# Side-chain swaps in a minibinder for a transposase-like protein

The target was a bacterial transposase-like Mu C-terminal domain-containing protein.

Target sequence: MLNAYLHRLYDSINSRGYIQVEQLVFDNRSNQRGSIRGRLHFYDNSLVDFGEVLVVRNKQVIKLRYAYHYQDADGKMIFRYDNAPHHPEISTHPHHKHAGSTIGPAQPPDLSEVLREIEQLIFEFD

Starting minibinder: LKKKKNKLISVEIELKSKNPEVDGIIIISANMLPKAVPKTFPVLYKVALELFEEDGELTEEVRKEIEKTFLKKYKEVLEEVKKNQ

Predicted structure:
């Protein structure tokens, strides 16, 4: 179950020809716990750093912790999703999104949703 | 847009663990660009230390064993990169 999740995540990255993997690191502590983290580059020299800490509960993979940090070619953050519990005022706490200088409510995304959001930003100017 | 991606180096590192929640072995795996090998190995080492520290297994003896394992693997991977250049 956890291995199947990690394979689908890997396939989501590899199915997109405009993504160059710099590094992708994963561990599988057991069938019940694991993590993945990566750094992916896009053709416009923007990149995403991401990480997920995973557990299996009730035959489901649960993301205990996650972060998806997208930045431009100069290293300036464009957006970030994470569930660090530092913003209790947000209605979706601990889940939130940073966009520019704002922090707001967000449902937890999966990596495919993050990659699609990046695609829309990259290809809007073509 | 690229249709073909650069070839990645694949690494798998096995570490023995006494944590009853694992099957006696922790596996850390990575795929990385050849030029990212020096940057990536410190990340892999840090992941291993964090895993053992979370489990309460990180003694000085275990840390030295992990370091030795990672240094050996790092040298092997660097030799593999040189052969394929």
């Amino acid at each position: 179950m956890l291995n199947a999740y990690l394979h689908r995540l890997y396939d989501s990255i590899n199915s997109r020809g405009y993504i160059q993997v710099e590094q992708l690191v994963f561990d599988n502590r057991s069938n019940q716990r694991g993590s993945i983290r990566g750094r992916l580059h896009f053709y416009d020299n923007s990149l995403v750093d991401f990480g997920e800490v995973l557990v299996v509960r009730n035959k489901q993979v649960i993301k205990l912790r996650y972060a998806y940090h997208y930045q431009d070619a100069d290293g300036k953050m464009i957006f970030r999703y994470d569930n660090a519990p530092h913003h209790p005022e947000i209605s979706t706490h601990p889940h939130h999104k940073h966009a520019g200088s704002t922090i707001g409510p967000a449902q937890p995304p999966d990596l495919s949703e993050v990659l699609r959001e990046i695609e829309q930003l990259i290809f809007e100017f073509d | 847009l690229k249709k073909k991606k650069n070839k990645l180096i694949s690494v798998e590192i096995e570490l023995k663990s006494k944590n009853p929640e694992v099957d006696g072995i922790i596996i850390i795996s990575a795929n990385m660009l050849p030029k990212a090998v020096p940057k990536t190995f410190p990340v892999l080492y840090k992941v291993a230390l964090e895993l053992f520290e979370e489990d309460g297994e990180l003694t000085e003896e275990v840390r030295k064993e992990i370091e030795k394992t990672f240094l050996k693997k790092y040298k092997e991977v660097l030799e593999e990169v040189k052969k394929n250049q």

All structures and binding outcomes described here were computed, not measured.

## Candidate 1

Asn31Leu changed a residue in the binder's second strand whose backbone hydrogen-bonded to target Leu24. Predicted affinity decreased sharply, and no reliable pose emerged. Leucine can make the same backbone bond, so the contacts did not explain the loss.

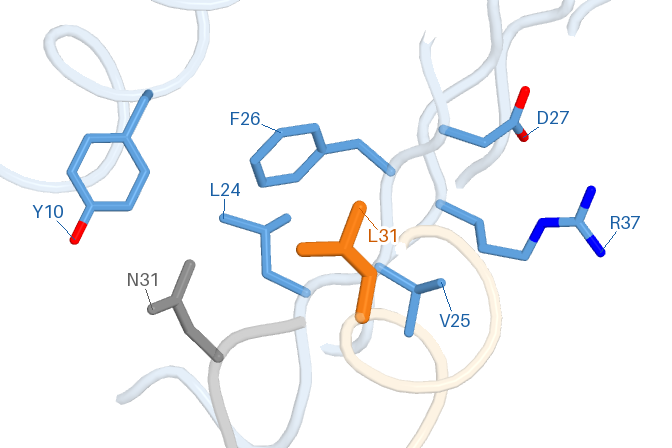
Asn31Leu overlaid on the parent pose near target Tyr10 and Leu24, with the old side chain gray, the new one orange and target residues blue. Only one of the repeated predictions is pictured each time, with dashes for its possible hydrogen bonds; the text counts only contacts that most of the models share.

## Candidate 2

Ser29Ala/Asn31Phe/Met32Ser altered strand residues that touched target Phe26, Leu24 and Gln23, respectively. The candidate scored below the parent sequence, still the starting design. Its placement was uncertain, and no single swap could be blamed.

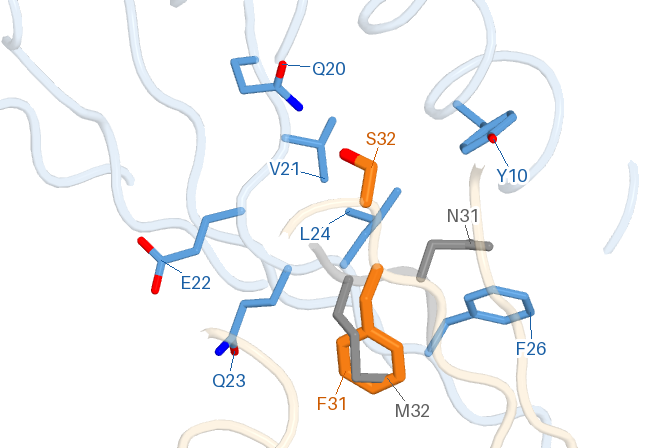
Asn31Phe and Met32Ser overlaid on the parent pose near target Gln23 and Leu24.

## Candidate 3

Val47Tyr enlarged a residue in the binder's first helix that grazed target Asp27 and Arg37. The predicted effect was strongly negative, with no dependable pose. A rigid aromatic ring may have fitted this charged patch poorly.

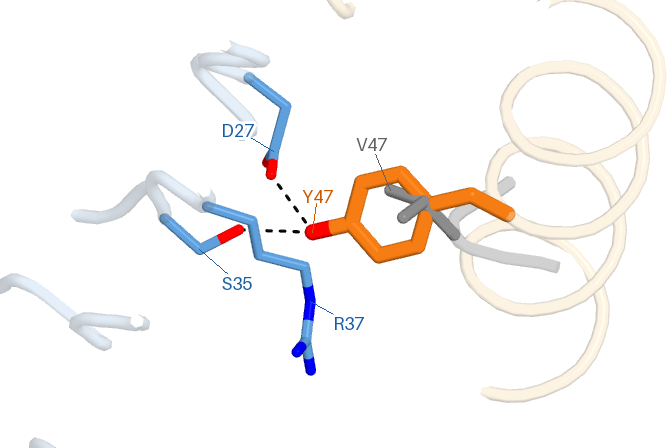
Val47Tyr beside target Asp27, Ser35 and Arg37.

## Candidate 4

Lys3Ile replaced a residue in the binder's N-terminal loop that had no consistent target contact. The swap was predicted to stabilize the complex and entered the parent sequence. Ile3 lay against target Tyr10, Asn14 and Leu24, while binder Leu1 gained target Leu6, His7 and Tyr10. Burying nonpolar surface probably outweighed losses elsewhere, including binder Glu54's salt bridge to target Arg29.

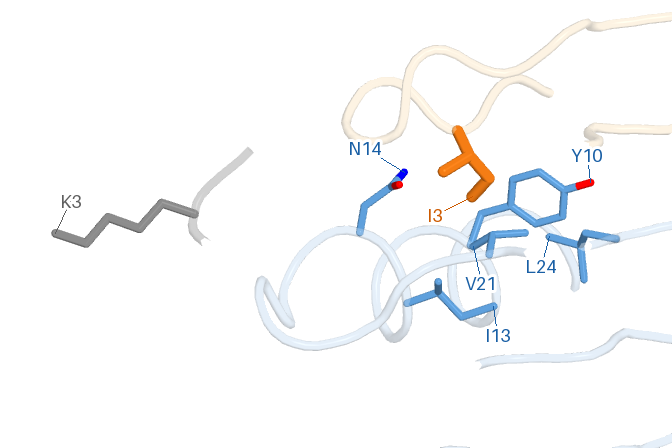
Lys3Ile near target Tyr10, Asn14 and Leu24, with the old binder overlaid on the new pose.

## Candidate 5

Lys4Tyr changed the next loop residue, which only brushed target Asn14. This candidate was expected to be a weaker binder. Tyr4 made a backbone hydrogen bond with target Gly17 and touched Ile19, Gln20, Phe42 and Tyr43, but binder Leu1 lost its newly gained contacts. Anchoring one loop residue may have displaced another.

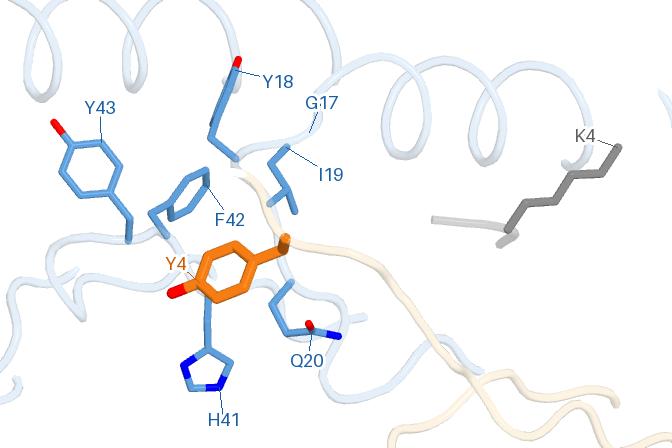
Lys4Tyr near target Gly17, Phe42 and Tyr43, with the old binder overlaid on the new pose.

## Candidate 6

Lys5Glu/Ile26Ala/Leu33Phe spanned three binder regions. Loop residue Lys5 had hydrogen-bonded to the target backbone at Ile13 and Arg16, strand residue Ile26 had touched target Arg29, and loop residue Leu33 had paired with target Glu22. The combination scored far below the parent sequence. Without a trustworthy pose, the cause remained unresolved.

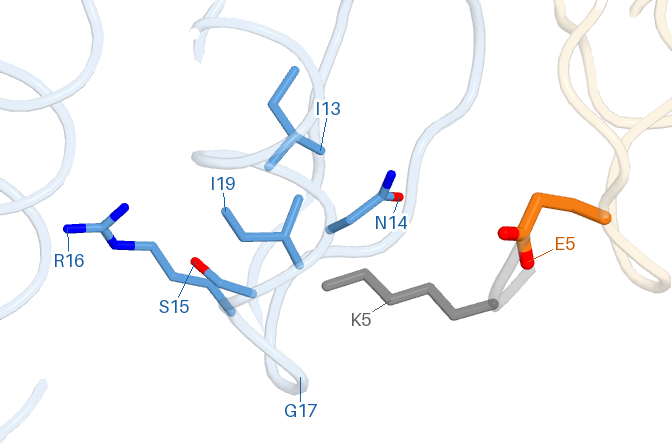
Lys5Glu overlaid on the parent pose near target Ile13 and Arg16.

## Candidate 7

Leu1Thr/Ser29Leu/Val47Thr altered the binder's tip, which rested on target Leu6, His7, Tyr10 and Phe26, along with strand and helix contacts to target Phe26 and Asp27. It was predicted to destabilize the complex severely, and no clear binding mode remained. Lost hydrophobic packing at the tip or crowding on the strand could have contributed.

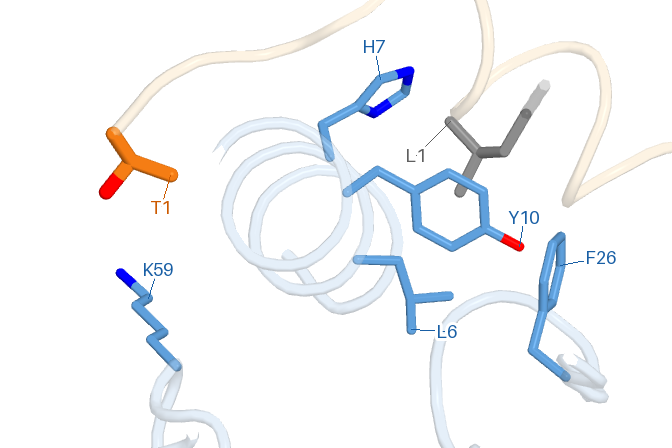
Leu1Thr overlaid on the parent pose near target Leu6, His7 and Tyr10.

## Candidate 8

Lys39Asp reversed a helix charge that formed a salt bridge with target Glu22 but also sat near target Arg39. Predicted affinity decreased. Asp39 made no lasting target contact, suggesting that the bridge had been worth more than relief from the neighboring positive charge.

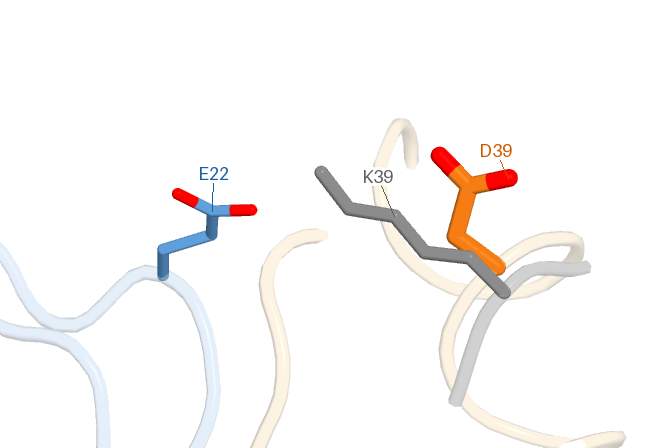
Lys39Asp beside target Glu22.

## Candidate 9

Leu1Tyr/Thr40His/Leu44Val changed the tip beside target Tyr10 and two helix residues: Thr40 had hydrogen-bonded to target Gln23, and Leu44 had leaned on target Val25. The candidate was expected to be a much weaker binder. It could not be placed reliably, and the three effects could not be separated.

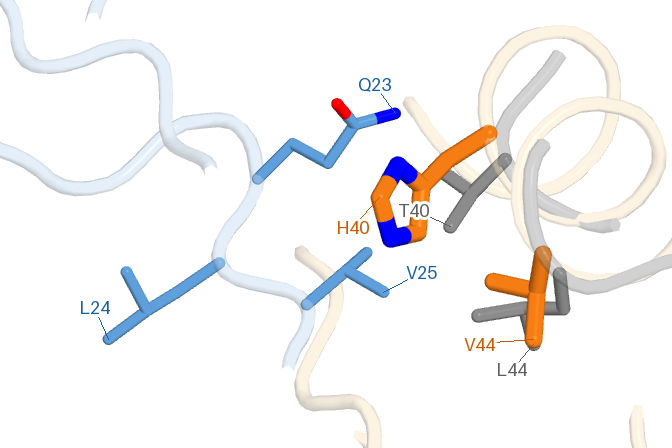
Thr40His and Leu44Val overlaid on the parent pose near target Gln23 and Val25.

## Candidate 10

Ser29Ile replaced a small strand residue that lay against target Phe26 and paired with its backbone. The predicted effect was large and negative, leaving no convincing pose. There may have been too little room beside that ring for a branched side chain.

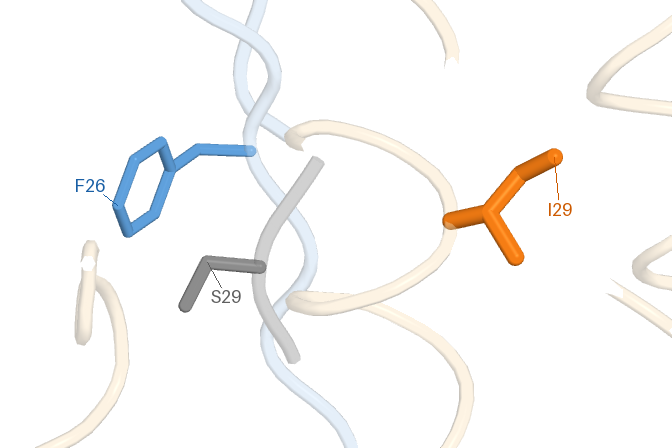
Ser29Ile overlaid on the parent pose beside target Phe26.

## Candidate 11

Asn31Leu returned, now in a parent sequence carrying Ile3, where Asn31 still paired with target Leu24. Predicted affinity increased, and the swap was carried forward. Leu31 kept the backbone bond and added packing against target Tyr10 and Leu24, plausibly covering a hydrophobic patch. Binder Leu1 moved back to target Tyr43 and Phe123. Only Lys3Ile distinguished this sequence from candidate 1, so the swap's predicted value depended on its background.

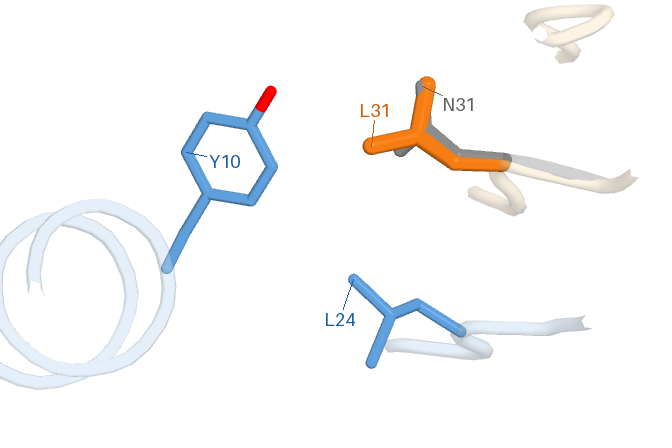
Asn31Leu beside target Tyr10 and Leu24.

## Candidate 12

Lys4His changed a loop residue that now skimmed target Gln20. Predicted affinity was essentially unchanged, and Lys4 stayed. Histidine touched the same residue just as lightly, suggesting that neither side chain contributed much.

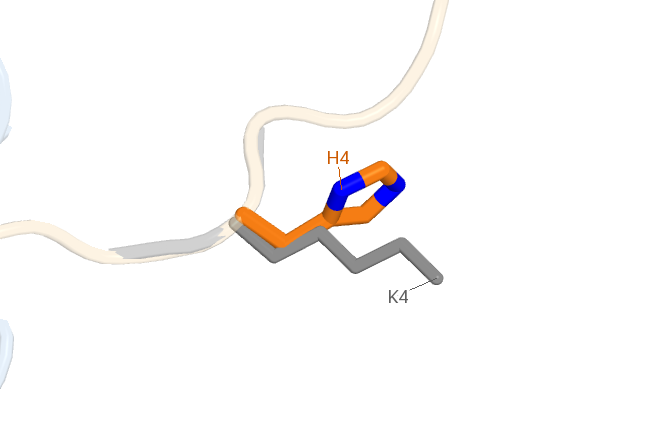
Lys4His, with no target residue close enough to draw.

## Candidate 13

Val22Gly removed a loop side chain resting on target Arg29 and Ser30. The candidate scored about level with the parent sequence and was not kept. Gly22 had no persistent target contact, so the valine's packing appeared dispensable.

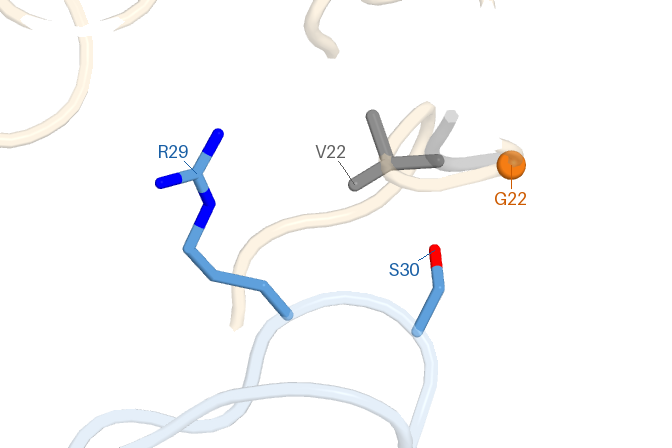
Val22Gly beside target Arg29 and Ser30.

## Candidate 14

Val22Tyr enlarged that same residue beside target Arg29 and Ser30. The swap was predicted to destabilize the complex. Tyr22 still touched target Arg29, but binder Ser17 and Leu51 lost hydrogen bonds to that arginine, and binder Ile26 lost its packing there. The ring probably disturbed this network more than new contacts elsewhere could repay.

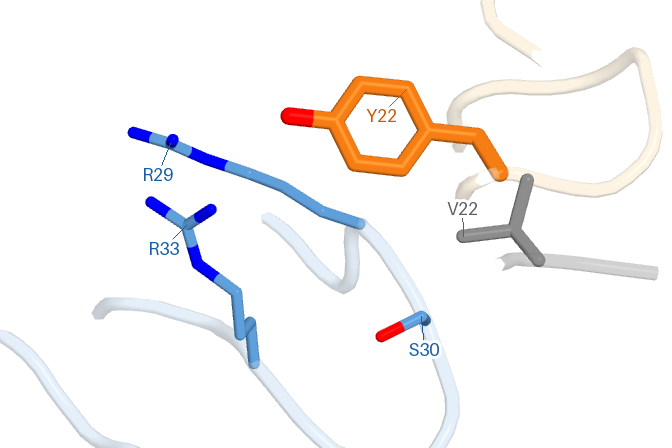
Val22Tyr beside target Arg29, Ser30 and Arg33.

## Candidate 15

Leu1Tyr, alone this time, replaced the tip residue lying against target Tyr43 and Phe123. Predicted affinity decreased steeply, and the pose became uncertain. Leucine may have fitted these aromatic neighbors better than the larger, more polar tyrosine.

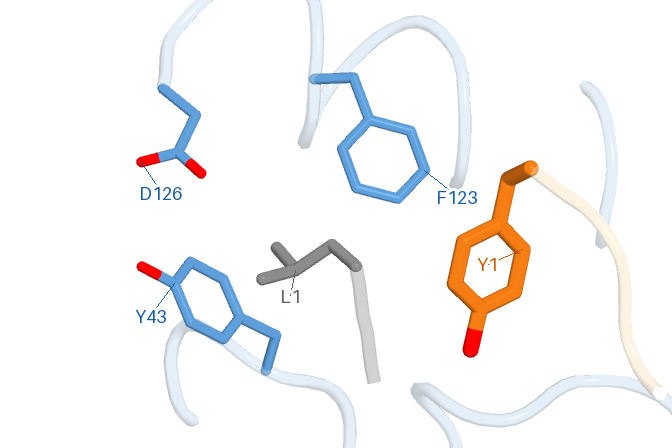
Leu1Tyr overlaid on the parent pose near target Tyr43 and Phe123.

## Candidate 16

Ile25Pro/Leu44Met/Val47Arg changed a loop residue grazing target Asn28, Arg29 and Ser30, plus helix residues touching target Val25 and Asp27. The predicted effect was positive, and all three swaps joined the parent sequence.

Pro25 remained peripheral, and Met44 kept the contact with target Val25. Arg47 formed a salt bridge with target Asp27 and a hydrogen bond to target Ser35, despite lying near target Arg37. A flexible, positive side chain plausibly suited this patch better than valine or tyrosine, although no candidate isolated its contribution.

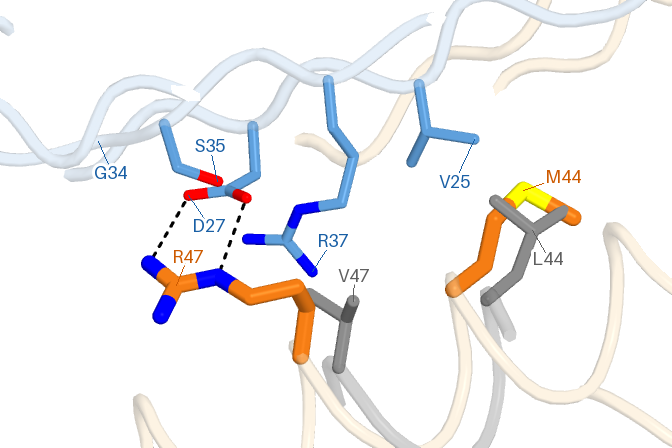
Val47Arg and Leu44Met near target Val25, Asp27, Ser35 and Arg37.

## Candidate 17

Leu1Met/Lys5Leu/Ser29Asp changed the tip on target Tyr43 and Phe123, the lysine bonded to target Arg16's backbone, and the serine paired with target Phe26. It scored far below the parent sequence. Asp29 preserved the strand contacts, but Met1 and Leu5 disengaged, and binder Ile3 lost contacts it had by then made with target Gly17, Tyr18 and Gln20. Release of the N-terminal loop seemed a likely cause, though no one swap could be held responsible.

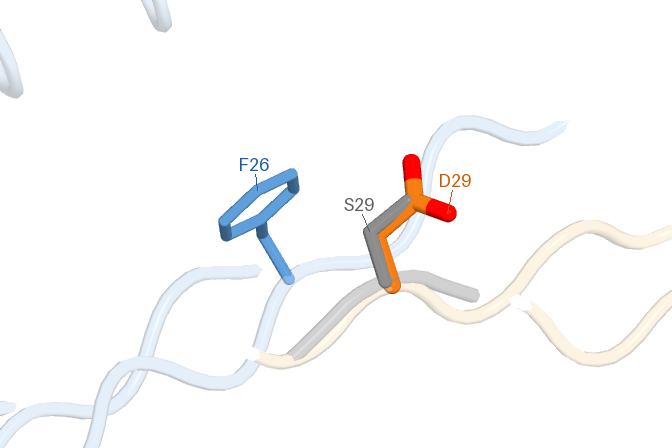
Ser29Asp beside target Phe26.

## Candidate 18

Leu31Tyr replaced the strand leucine nestled against target Tyr10 and Leu24. A far weaker binder was expected, and no credible pose was found. The site may have been too tight for an aromatic ring, consistent with the phenylalanine among candidate 2's swaps.

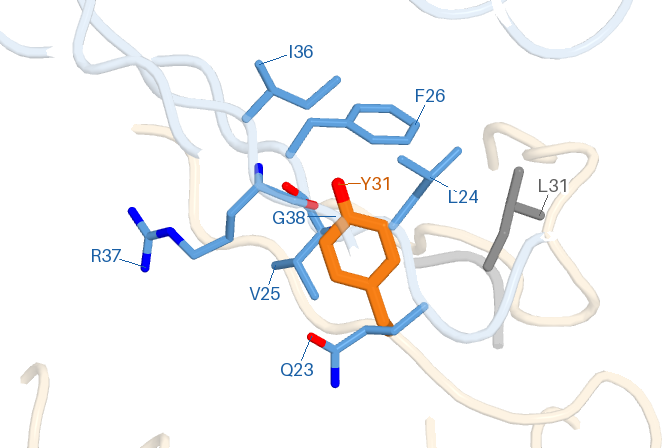
Leu31Tyr overlaid on the parent pose near target Leu24, Val25 and Phe26.

## Candidate 19

Thr40Lys/Leu51Met/Glu57Lys altered helix contacts with target Gln23 and Asp27, plus a loop salt bridge to target Arg29. The swaps were predicted to destabilize the complex greatly, leaving its geometry in doubt. Placing lysine near that arginine could have caused repulsion, but this change was not tested alone.

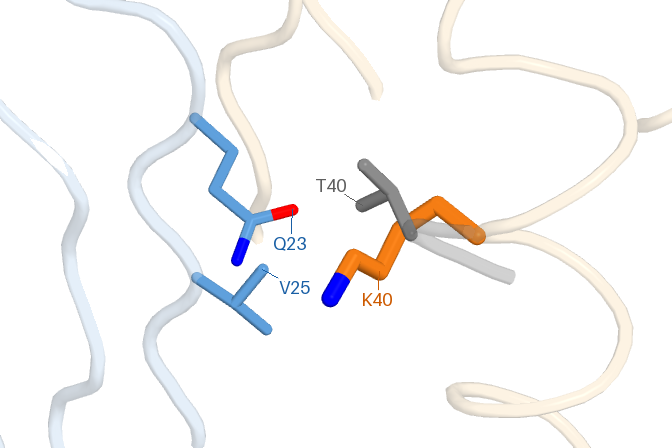
Thr40Lys beside target Gln23 and Val25.

## What the target wants from a binder

Candidate 16 was the best overall and scored far above the start, with a confidently predicted interface. It carried Lys3Ile/Ile25Pro/Asn31Leu/Leu44Met/Val47Arg.

Final sequence: LKIKKNKLISVEIELKSKNPEVDGPIIISALMLPKAVPKTFPVMYKRALELFEEDGELTEEVRKEIEKTFLKKYKEVLEEVKKNQ

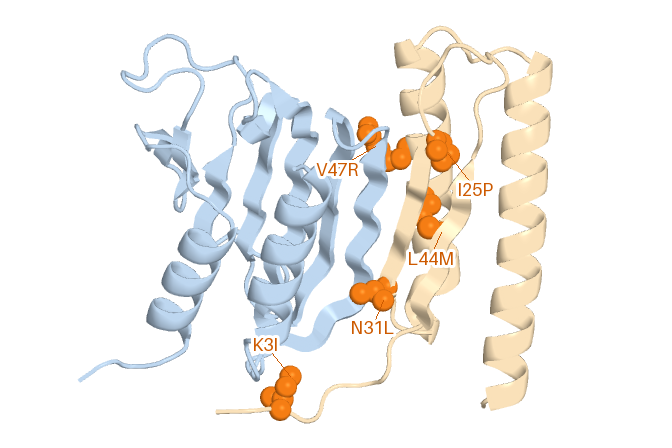
The final complex, with the target pale blue, the binder pale orange and side chains that differ from the start as orange spheres.

The predictions favored a binder strand paired with the target's backbone, joining binder positions 27, 29, 31 and 33 to target Asn28, Phe26, Leu24 and Glu22. A small serine suited position 29, and leucine suited position 31 once Ile3 was present.

In the binder's N-terminal loop, they favored aliphatic residues at positions 1 and 3, both finally beside target Tyr43, with Lys5 bonding to the target backbone. Along the helix, the best design placed Thr40 on target Gln23 and nonpolar Met44 on target Val25. It also matched charges: binder Lys39 and Arg47 faced target Glu22 and Asp27, while binder Glu54, Asp55 and Glu57 faced the patch formed by target Arg29 and Arg33.

The predictions disfavored tyrosine at binder positions 1, 4, 22, 31 and 47, branched bulk at 29, and a negative charge at 39. They favored side chains that fitted without displacing their neighbors, judged in the sequence that would actually carry them.